# A nanobody against an actinomycete response regulator

Our target is a response regulator transcription factor from Actinomycetes, or possibly just one domain of it. The site we will look at is a stretch of helices and connecting loops, where a hydrophobic patch sits beside positively charged side chains.

Here is the target: MMSFALRERRVSPVEPRQVDSLLTPREREVADLVAQGMSSKDVAAKLVISRRTVDVHVEHIFAKLGFNSRTQIATWVVQQRAPESSDR

And here is our starting binder, a nanobody of 122 residues: QVQLAESGGGLVQAGGSLRLSCAASGRLSDFDVAGWFRQAPGKERDFVAGISLDTGTTYYADSVKGRFTITRDNYKNTLYLQMDSLKPEDTAVYYCKGVEDDDDTGRSEEVWGQGTLVTVSS

In silico complex, binder last:
């Protein structure tokens, strides 16, 4: 009885692969704003860029993350922010 | 075609205030969005504040919320940045930016001003 390991190391499904290291800083910004429910027009105003440029960033995020909807981006961003909270 | 010219930069003590102006050479409302950016020495140009010129909705970087206020005057064709409670970390060249999307041509134009230096001494 020499076990002082009070903590089991569990394999957590929320241990992130380093996916957000694949997004550029601007793509990460856009992903965060989309996760807040902002339209491409709203994002354009927030970042002071063209709506067309926002749409290009969203397409690049889709390609890098393997997504095809803004809902998937929003879900992914929430999991990146607070993976412990998602276990509840 | 529409050009932007900043003014109002200068040296100010920490805790002080400045108002930057960005005069458009034509109608400010021809832009869809406009805003302010800043570039500190050795850093990249960062977003400060933005405004939809369609709706008037404003946005701020977290570092300036509650201290800076973006406004516009469509009569004077001028964008403003009121900067209060200035900190040494606010020292930068401040740039005005306007963006126009032309749905008829599919083109977008971005226009930058020349920049105005704000120095905040401790």
């Amino acid at each position: 009885m020499m076990s002082f390991a009070l903590r089991e190391r569990r394999v957590s499904p929320v241990e992130p692969r380093q996916v957000d290291s694949l997004l550029t800083p601007r793509e990460r910004e856009v992903a965060d704003l989309v996760a807040q429910g902002m339209s491409s027009k709203d994002v354009a105003a927030k970042l002071v860029i063209s709506r067309r440029t926002v749409d290009v960033h969203v397409e690049h995020i889709f390609a890098k993350l393997g997504f095809n909807s803004r809902t998937q981006i929003a879900t992914w961003v929430v999991q990146q922010r607070a993976p412990e909270s998602s276990d509840r | 075609q529409v050009q932007l010219a900043e003014s109002g930069g200068g040296l100010v003590q920490a805790g002080g205030s400045l108002r930057l102006s960005c005069a458009a050479s034509g109608r400010l409302s021809d832009f869809d969005v406009a805003g302010w950016f800043r570039q500190a020495p050795g850093k990249e140009r960062d977003f400060v504040a933005g405004i939809s010129l369609d709706t008037g909705t404003t946005y701020y970087a977290d570092s300036v919320k509650g201290r800076f206020t973006i406004t516009r005057d469509n009569y004077k064709n001028t964008l403003y940045l009121q900067m209060d409670s200035l900190k040494p970390e606010d020292t930068a060249v401040y740039y005005c930016k306007g963006v126009e999307d032309d749905d008829d041509t599919g083109r977008s134009e971005e226009v930058w001003g020349q920049g105005t230096l704000v120095t905040v001494s401790s």

Numbering is sequential along each chain, with no antibody scheme. Every structure and every effect on binding is computed, not measured.

At the start, the target's V48 is surrounded by the binder's V33, F37, F47, K97 and V99. In CDR2, binder D54 forms a salt bridge with target K41, and binder Y59 rests against target M38, A45 and K46. In CDR3, binder D101 and G106 hydrogen-bond to target R51 and R52, respectively. Each step mutates the current lead and is compared with it.

## Step 1: S52D/Y59Q/D104E/G106K

We put S52D/Y59Q/D104E/G106K on the binder, and predicted binding goes up. In CDR2, S52 only grazes target A45, whereas D52 forms a salt bridge with target R51. Binder D54 switches from K41 to that same arginine. Q59 keeps the tyrosine's contacts and adds target D42.

In CDR3, position 104 has no steady partner either way, and K106 gives up the glycine's backbone hydrogen bond to target R52. Acids gathering around R51 are a plausible reason for the gain, but we cannot credit any one mutation. All four go forward in the current lead.

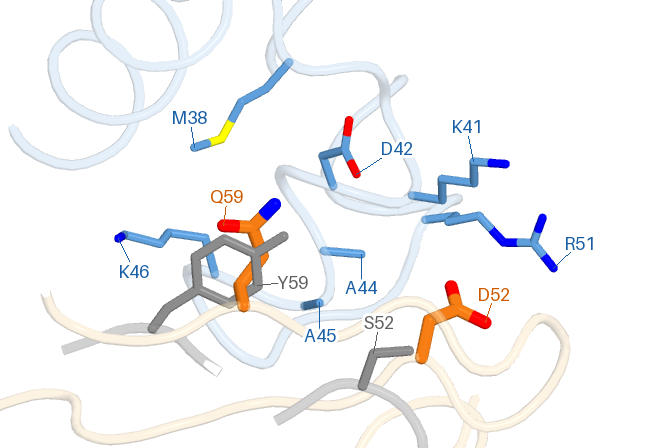
Binder Y59Q and S52D near target M38, K41, D42, A45, K46 and R51, with old side chains gray, new ones orange and target residues blue. These views use one predicted model apiece and draw its polar contacts as dashes; the description keeps to bonds found in a majority of the models.

## Step 2: A34R

With A34R, the binder is predicted to hold the target far less avidly. The CDR1 alanine lies just within reach of target V48, and the arginine variant has no reliable bound structure. A long, charged side chain probably fits poorly so near the hydrophobic patch. We keep the alanine.

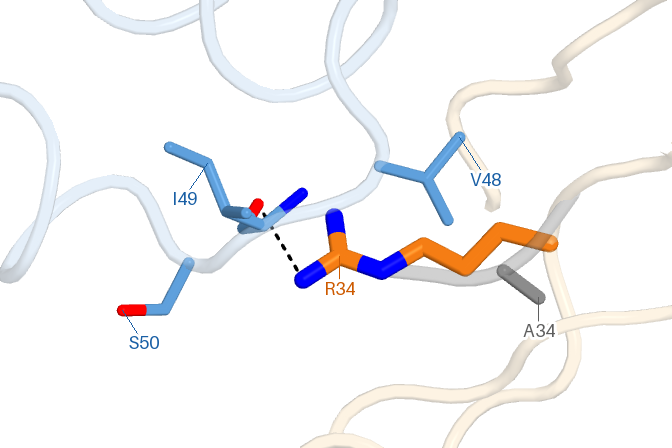
Binder A34R with target V48, I49 and S50.

## Step 3: G50I/T57R/V99A/K106W

For G50I/T57R/V99A/K106W, the affinity prediction points sharply down, and the binder cannot be placed with confidence. In the lead, G50 of CDR2 lies near target A45 and V48, and T57 rests on target K41 and D42. In CDR3, V99 covers target V48 and I49, while K106 brushes target R52. Crowding, lost packing or both could be responsible, and we drop the set.

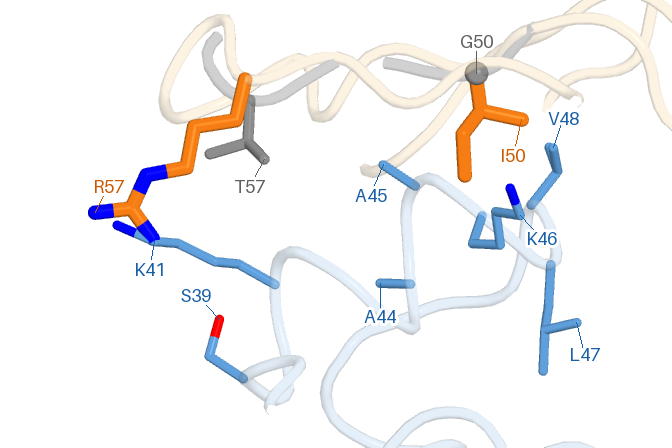
Binder T57R and G50I, laid onto the earlier design's pose, with target S39, K41 and A44 through V48.

## Step 4: R107G

Now we modify the binder through R107G, and its predicted affinity rises. The CDR3 arginine has no lasting contact, but the glycine hydrogen-bonds to target R52 through its backbone, as K106 now does too. Removing a positive charge and adding flexibility may let the loop settle against that arginine. The gain comes even though binder K65 moves near the like-charged target K46. R107G joins the current lead.

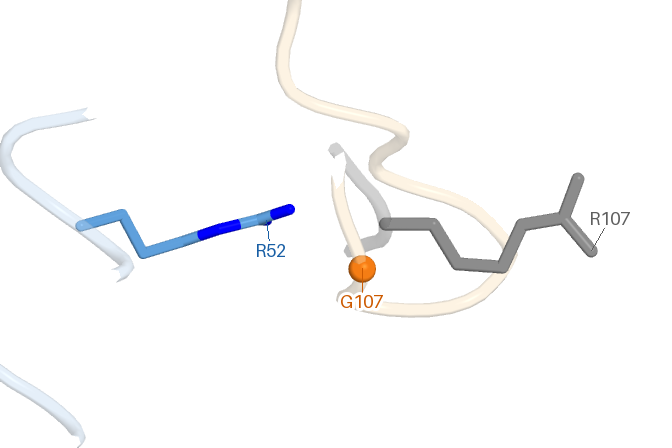
Binder R107G with target R52.

## Step 5: I51W

I51W on the binder leaves predicted binding about flat. Isoleucine and tryptophan at this CDR2 position both merely skim target A45, so the larger ring adds no packing. Binder Q59 loses its packing on target D42, while the like-charge pairing of binder K65 and target K46 disappears. We stay with isoleucine.

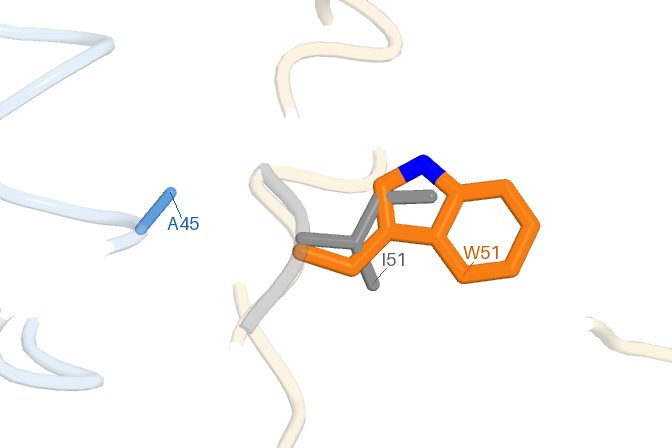
Binder I51W with target A45.

## Step 6: D32S

With D32S, we expect the binder to bind much more weakly. This CDR1 residue hardly meets target S50 in either form, so its own contacts do not explain the drop. Elsewhere, binder V99 gains packing on S50, but T57, Q59 and D101 lose theirs on target K41, D42 and R52, respectively. The effect may be indirect, and D32 stays.

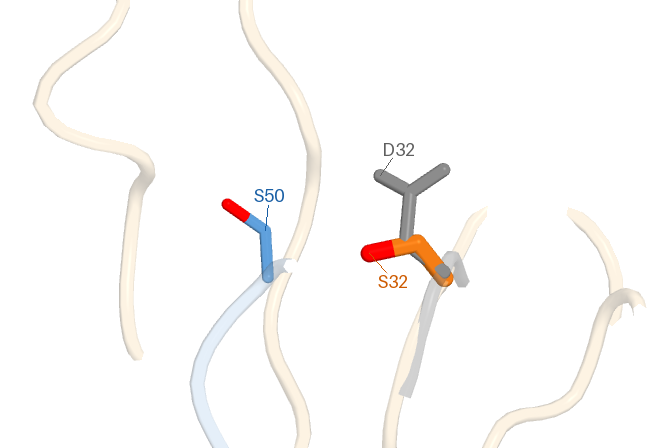
Binder D32S with target S50.

## Step 7: T55S

For T55S, the affinity prediction points up. The CDR2 threonine packs against target K41, while serine, a methyl group smaller, only lightly touches K41 and R51. The contacts offer no clear explanation, though the loop may sit more comfortably with less bulk. We carry T55S into the current lead.

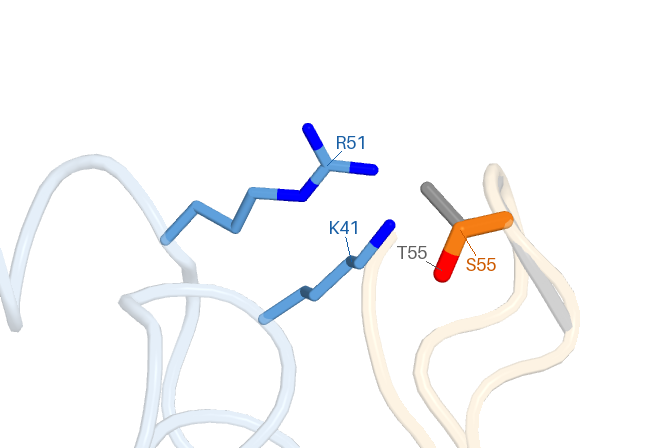
Binder T55S with target K41 and R51.

## Step 8: D52N

We change the binder through D52N, and its predicted affinity falls steeply. Asparagine has nearly the shape of aspartate and still packs on target K41, but it has no charge, and the salt bridge to target R51 goes. Binder D54 loses its bridge to R51 as well, and binder V33 and T57 each lose some packing. This is good evidence that the charge at 52 matters, so we keep it.

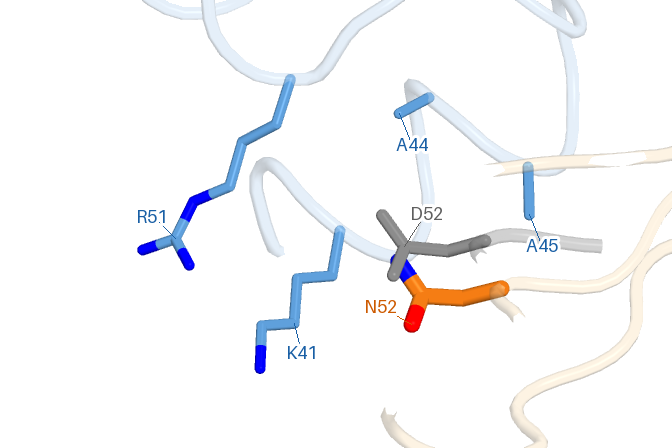
Binder D52N with target K41, A44, A45 and R51.

## Step 9: T57D

Put T57D on the binder, and predicted binding is far below the current lead's. Threonine rests against target K41 and D42, whereas aspartate brings a negative charge next to D42, which probably repels it. Binder D54 also loses target R51, and binder D102 and K106 lose their backbone bonds to target R52. So even a largely basic site has places that seem to reject an acid. T57 stays.

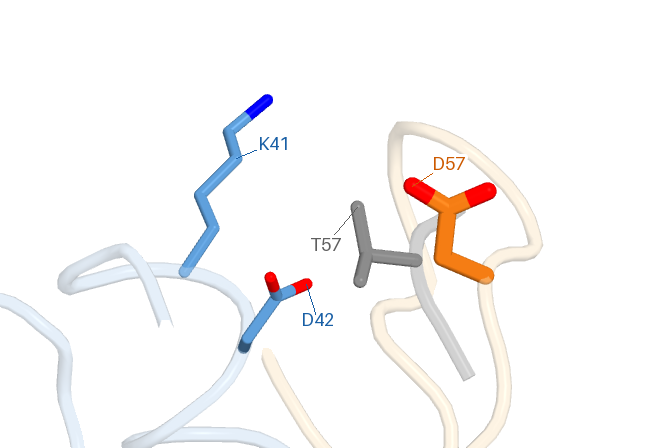
Binder T57D with target K41 and D42.

## Step 10: G35A/D52T/D54W/S55Q

With G35A/D52T/D54W/S55Q, the binder is expected to bind far less avidly, and no dependable pose emerges. The set removes both acids that pair with target R51. It also enlarges binder S55, beside target K41 and R51, and G35 of CDR1, near target V48. Losing the charges would fit what we saw with D52N, though we cannot separate the causes. None of these goes forward.

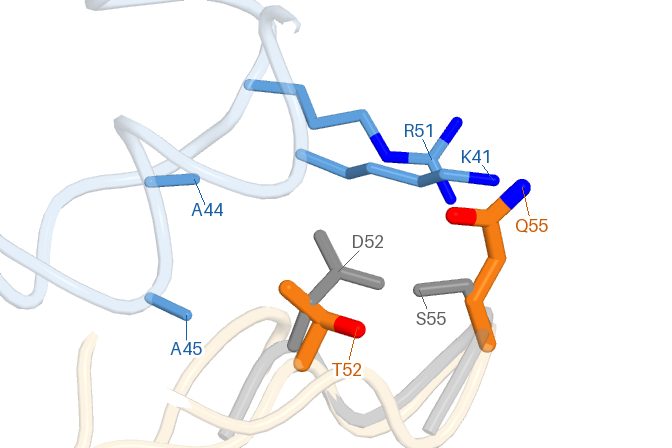
Binder D52T and S55Q, laid onto the earlier design's pose, with target K41, A44, A45 and R51.

## Step 11: G50L

For G50L, the affinity prediction drops heavily, and the binder finds no convincing position. Glycine here sits close to target A45 and V48 with hardly any contact. That might look like a gap to fill, but leucine alone, like isoleucine in step 3, leaves us without a credible complex. There is probably no room for a bulky side chain, and we keep G50.

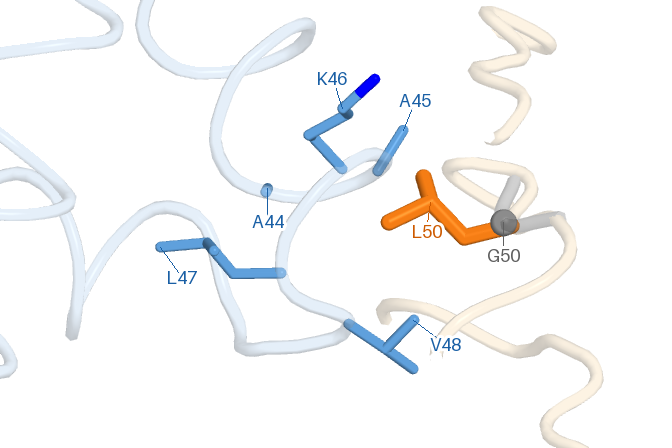
Binder G50L, laid onto the earlier design's pose, with target A44, A45, K46, L47 and V48.

## Step 12: D32Q/T58V/Q59K/K106E

We modify the binder through D32Q/T58V/Q59K/K106E, and predicted affinity falls. Several of the new contacts look attractive. Q32 packs on target S50 and bonds to the backbone of R51, K59 turns the glutamine's hydrogen bond with target D42 into a salt bridge, and binder E104 pairs with target R52.

However, E106 loses the backbone bond to R52, V58 loses a faint contact with target A45, and binder T57 comes away from target K41 and D42. New salt bridges do not guarantee a better prediction. We cannot single out a cause, and the lead stands.

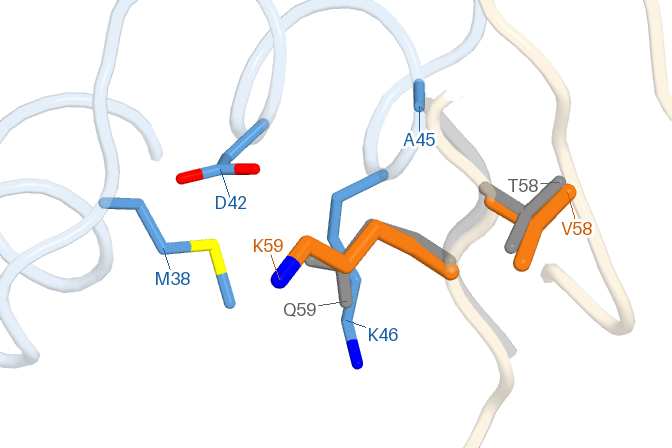
Binder Q59K and T58V with target M38, D42, A45 and K46.

## Step 13: A34I/D54F/S55A/D103N

With A34I/D54F/S55A/D103N on the binder, predicted binding is sharply down. Positions 34 and 55 keep their marginal contacts. F54 packs against target R51 where aspartate made a salt bridge, and N103 in CDR3 only brushes target R52 where aspartate made another. Weaker charge pairing at both arginines is a likely contributor, although neither mutation is tested alone. We discard the set.

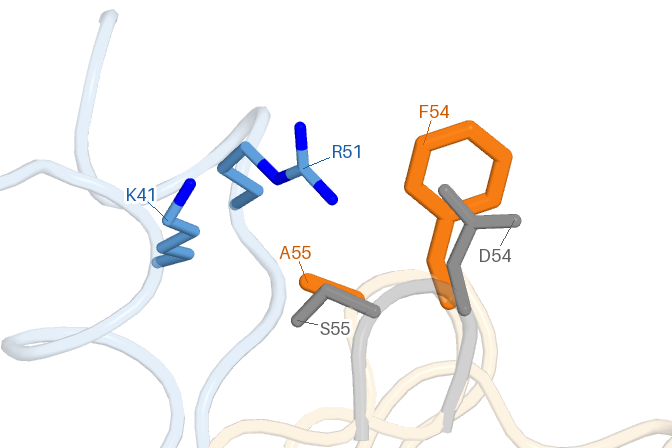
Binder S55A and D54F with target K41 and R51.

## Step 14: T57W

With T57W, the modelled binder holds the target far less well and has no trustworthy pose. Threonine's place against target K41 and D42 may be too tight for an indole ring. Since aspartate also fares badly here, as does the set containing arginine, the position seems to prefer something small and uncharged. We keep threonine.

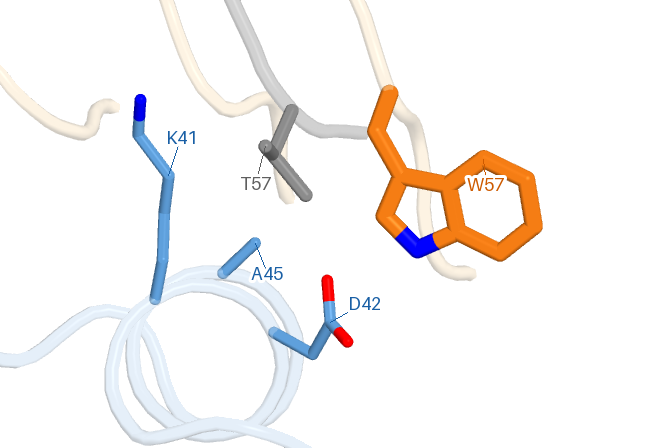
Binder T57W with target K41, D42 and A45.

## Step 15: V99A

For V99A, now on its own, the affinity prediction is far lower. Valine covers target V48 and I49, while alanine reaches only I49. Binder K97 and S108 find new bonds to the target's backbone, but binder D54, T57 and D102 lose contacts with target R51, D42 and R52, respectively. The valine's bulk probably helps seat the whole interface, so it stays.

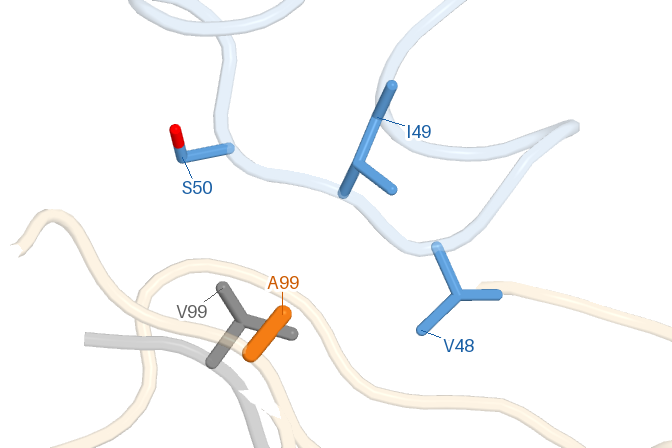
Binder V99A with target V48, I49 and S50.

## Step 16: Q59W/D102Y/D103Y/G107D

We change the binder through Q59W/D102Y/D103Y/G107D, and predicted affinity falls a long way. W59 packs on target M38, A45 and K46 but loses the glutamine's hydrogen bond to D42. In CDR3, the backbone bonds from 102 and 107 to target R52 vanish, along with the salt bridge from 103. Binder D52 also swaps target R51 for K41. The loosened hold on both arginines may explain the drop, though no single mutation can be blamed. We keep the current lead.

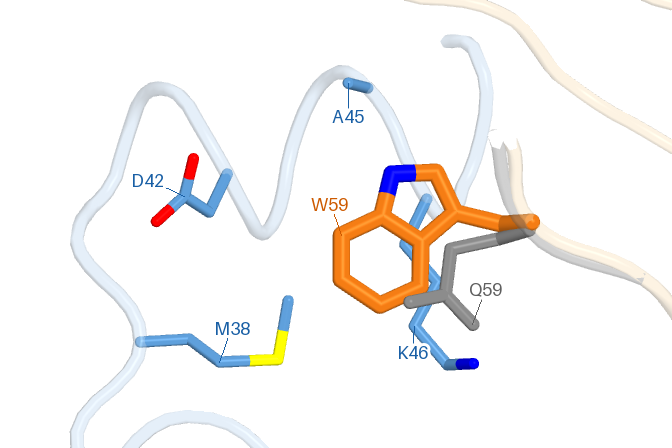
Binder Q59W, with the old binder laid onto the new pose, beside target M38, D42, A45 and K46.

## The final design and what this target wants

Our best design is the lead from step 7, carrying S52D/T55S/Y59Q/D104E/G106K/R107G. It is predicted to bind far better than the start, with an interface modelled at moderate confidence.

Here is its sequence: QVQLAESGGGLVQAGGSLRLSCAASGRLSDFDVAGWFRQAPGKERDFVAGIDLDSGTTQYADSVKGRFTITRDNYKNTLYLQMDSLKPEDTAVYYCKGVEDDDETKGSEEVWGQGTLVTVSS

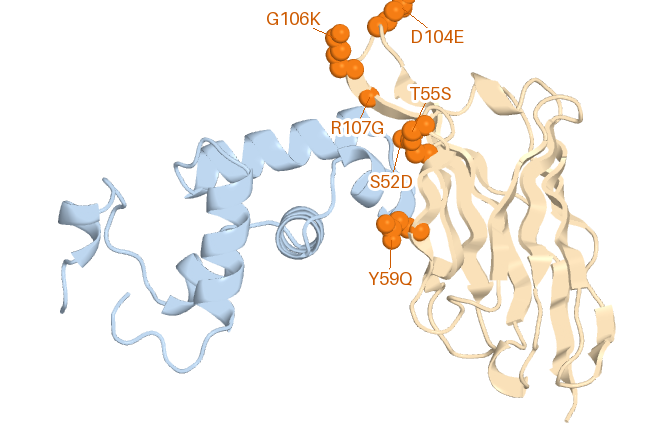
The final complex, with the target pale blue, the binder pale orange and side chains that differ from the start as orange spheres.

So what do the predictions favor? Around target V48, they favor a hydrophobic cover from binder V33, F37, F47 and V99, with K97 bonding to the target's backbone. At target R51, they favor acids at binder 52 and 54, with the clearest evidence for 52. At target R52, the preferred design supplies the acids D101 and D103, plus backbone hydrogen bonds from D102, K106 and a glycine at 107.

Along target K41 and D42, they favor small, neutral, polar residues, binder S55 and T57, with Q59 hydrogen-bonding to D42. They also favor keeping binder D32, for reasons its contacts leave unclear.

And they weigh against bulk at binder 34, 50 or 57, an acid facing target D42, a smaller side chain at binder 99, and removing the negative charges that meet the target's R51 and R52.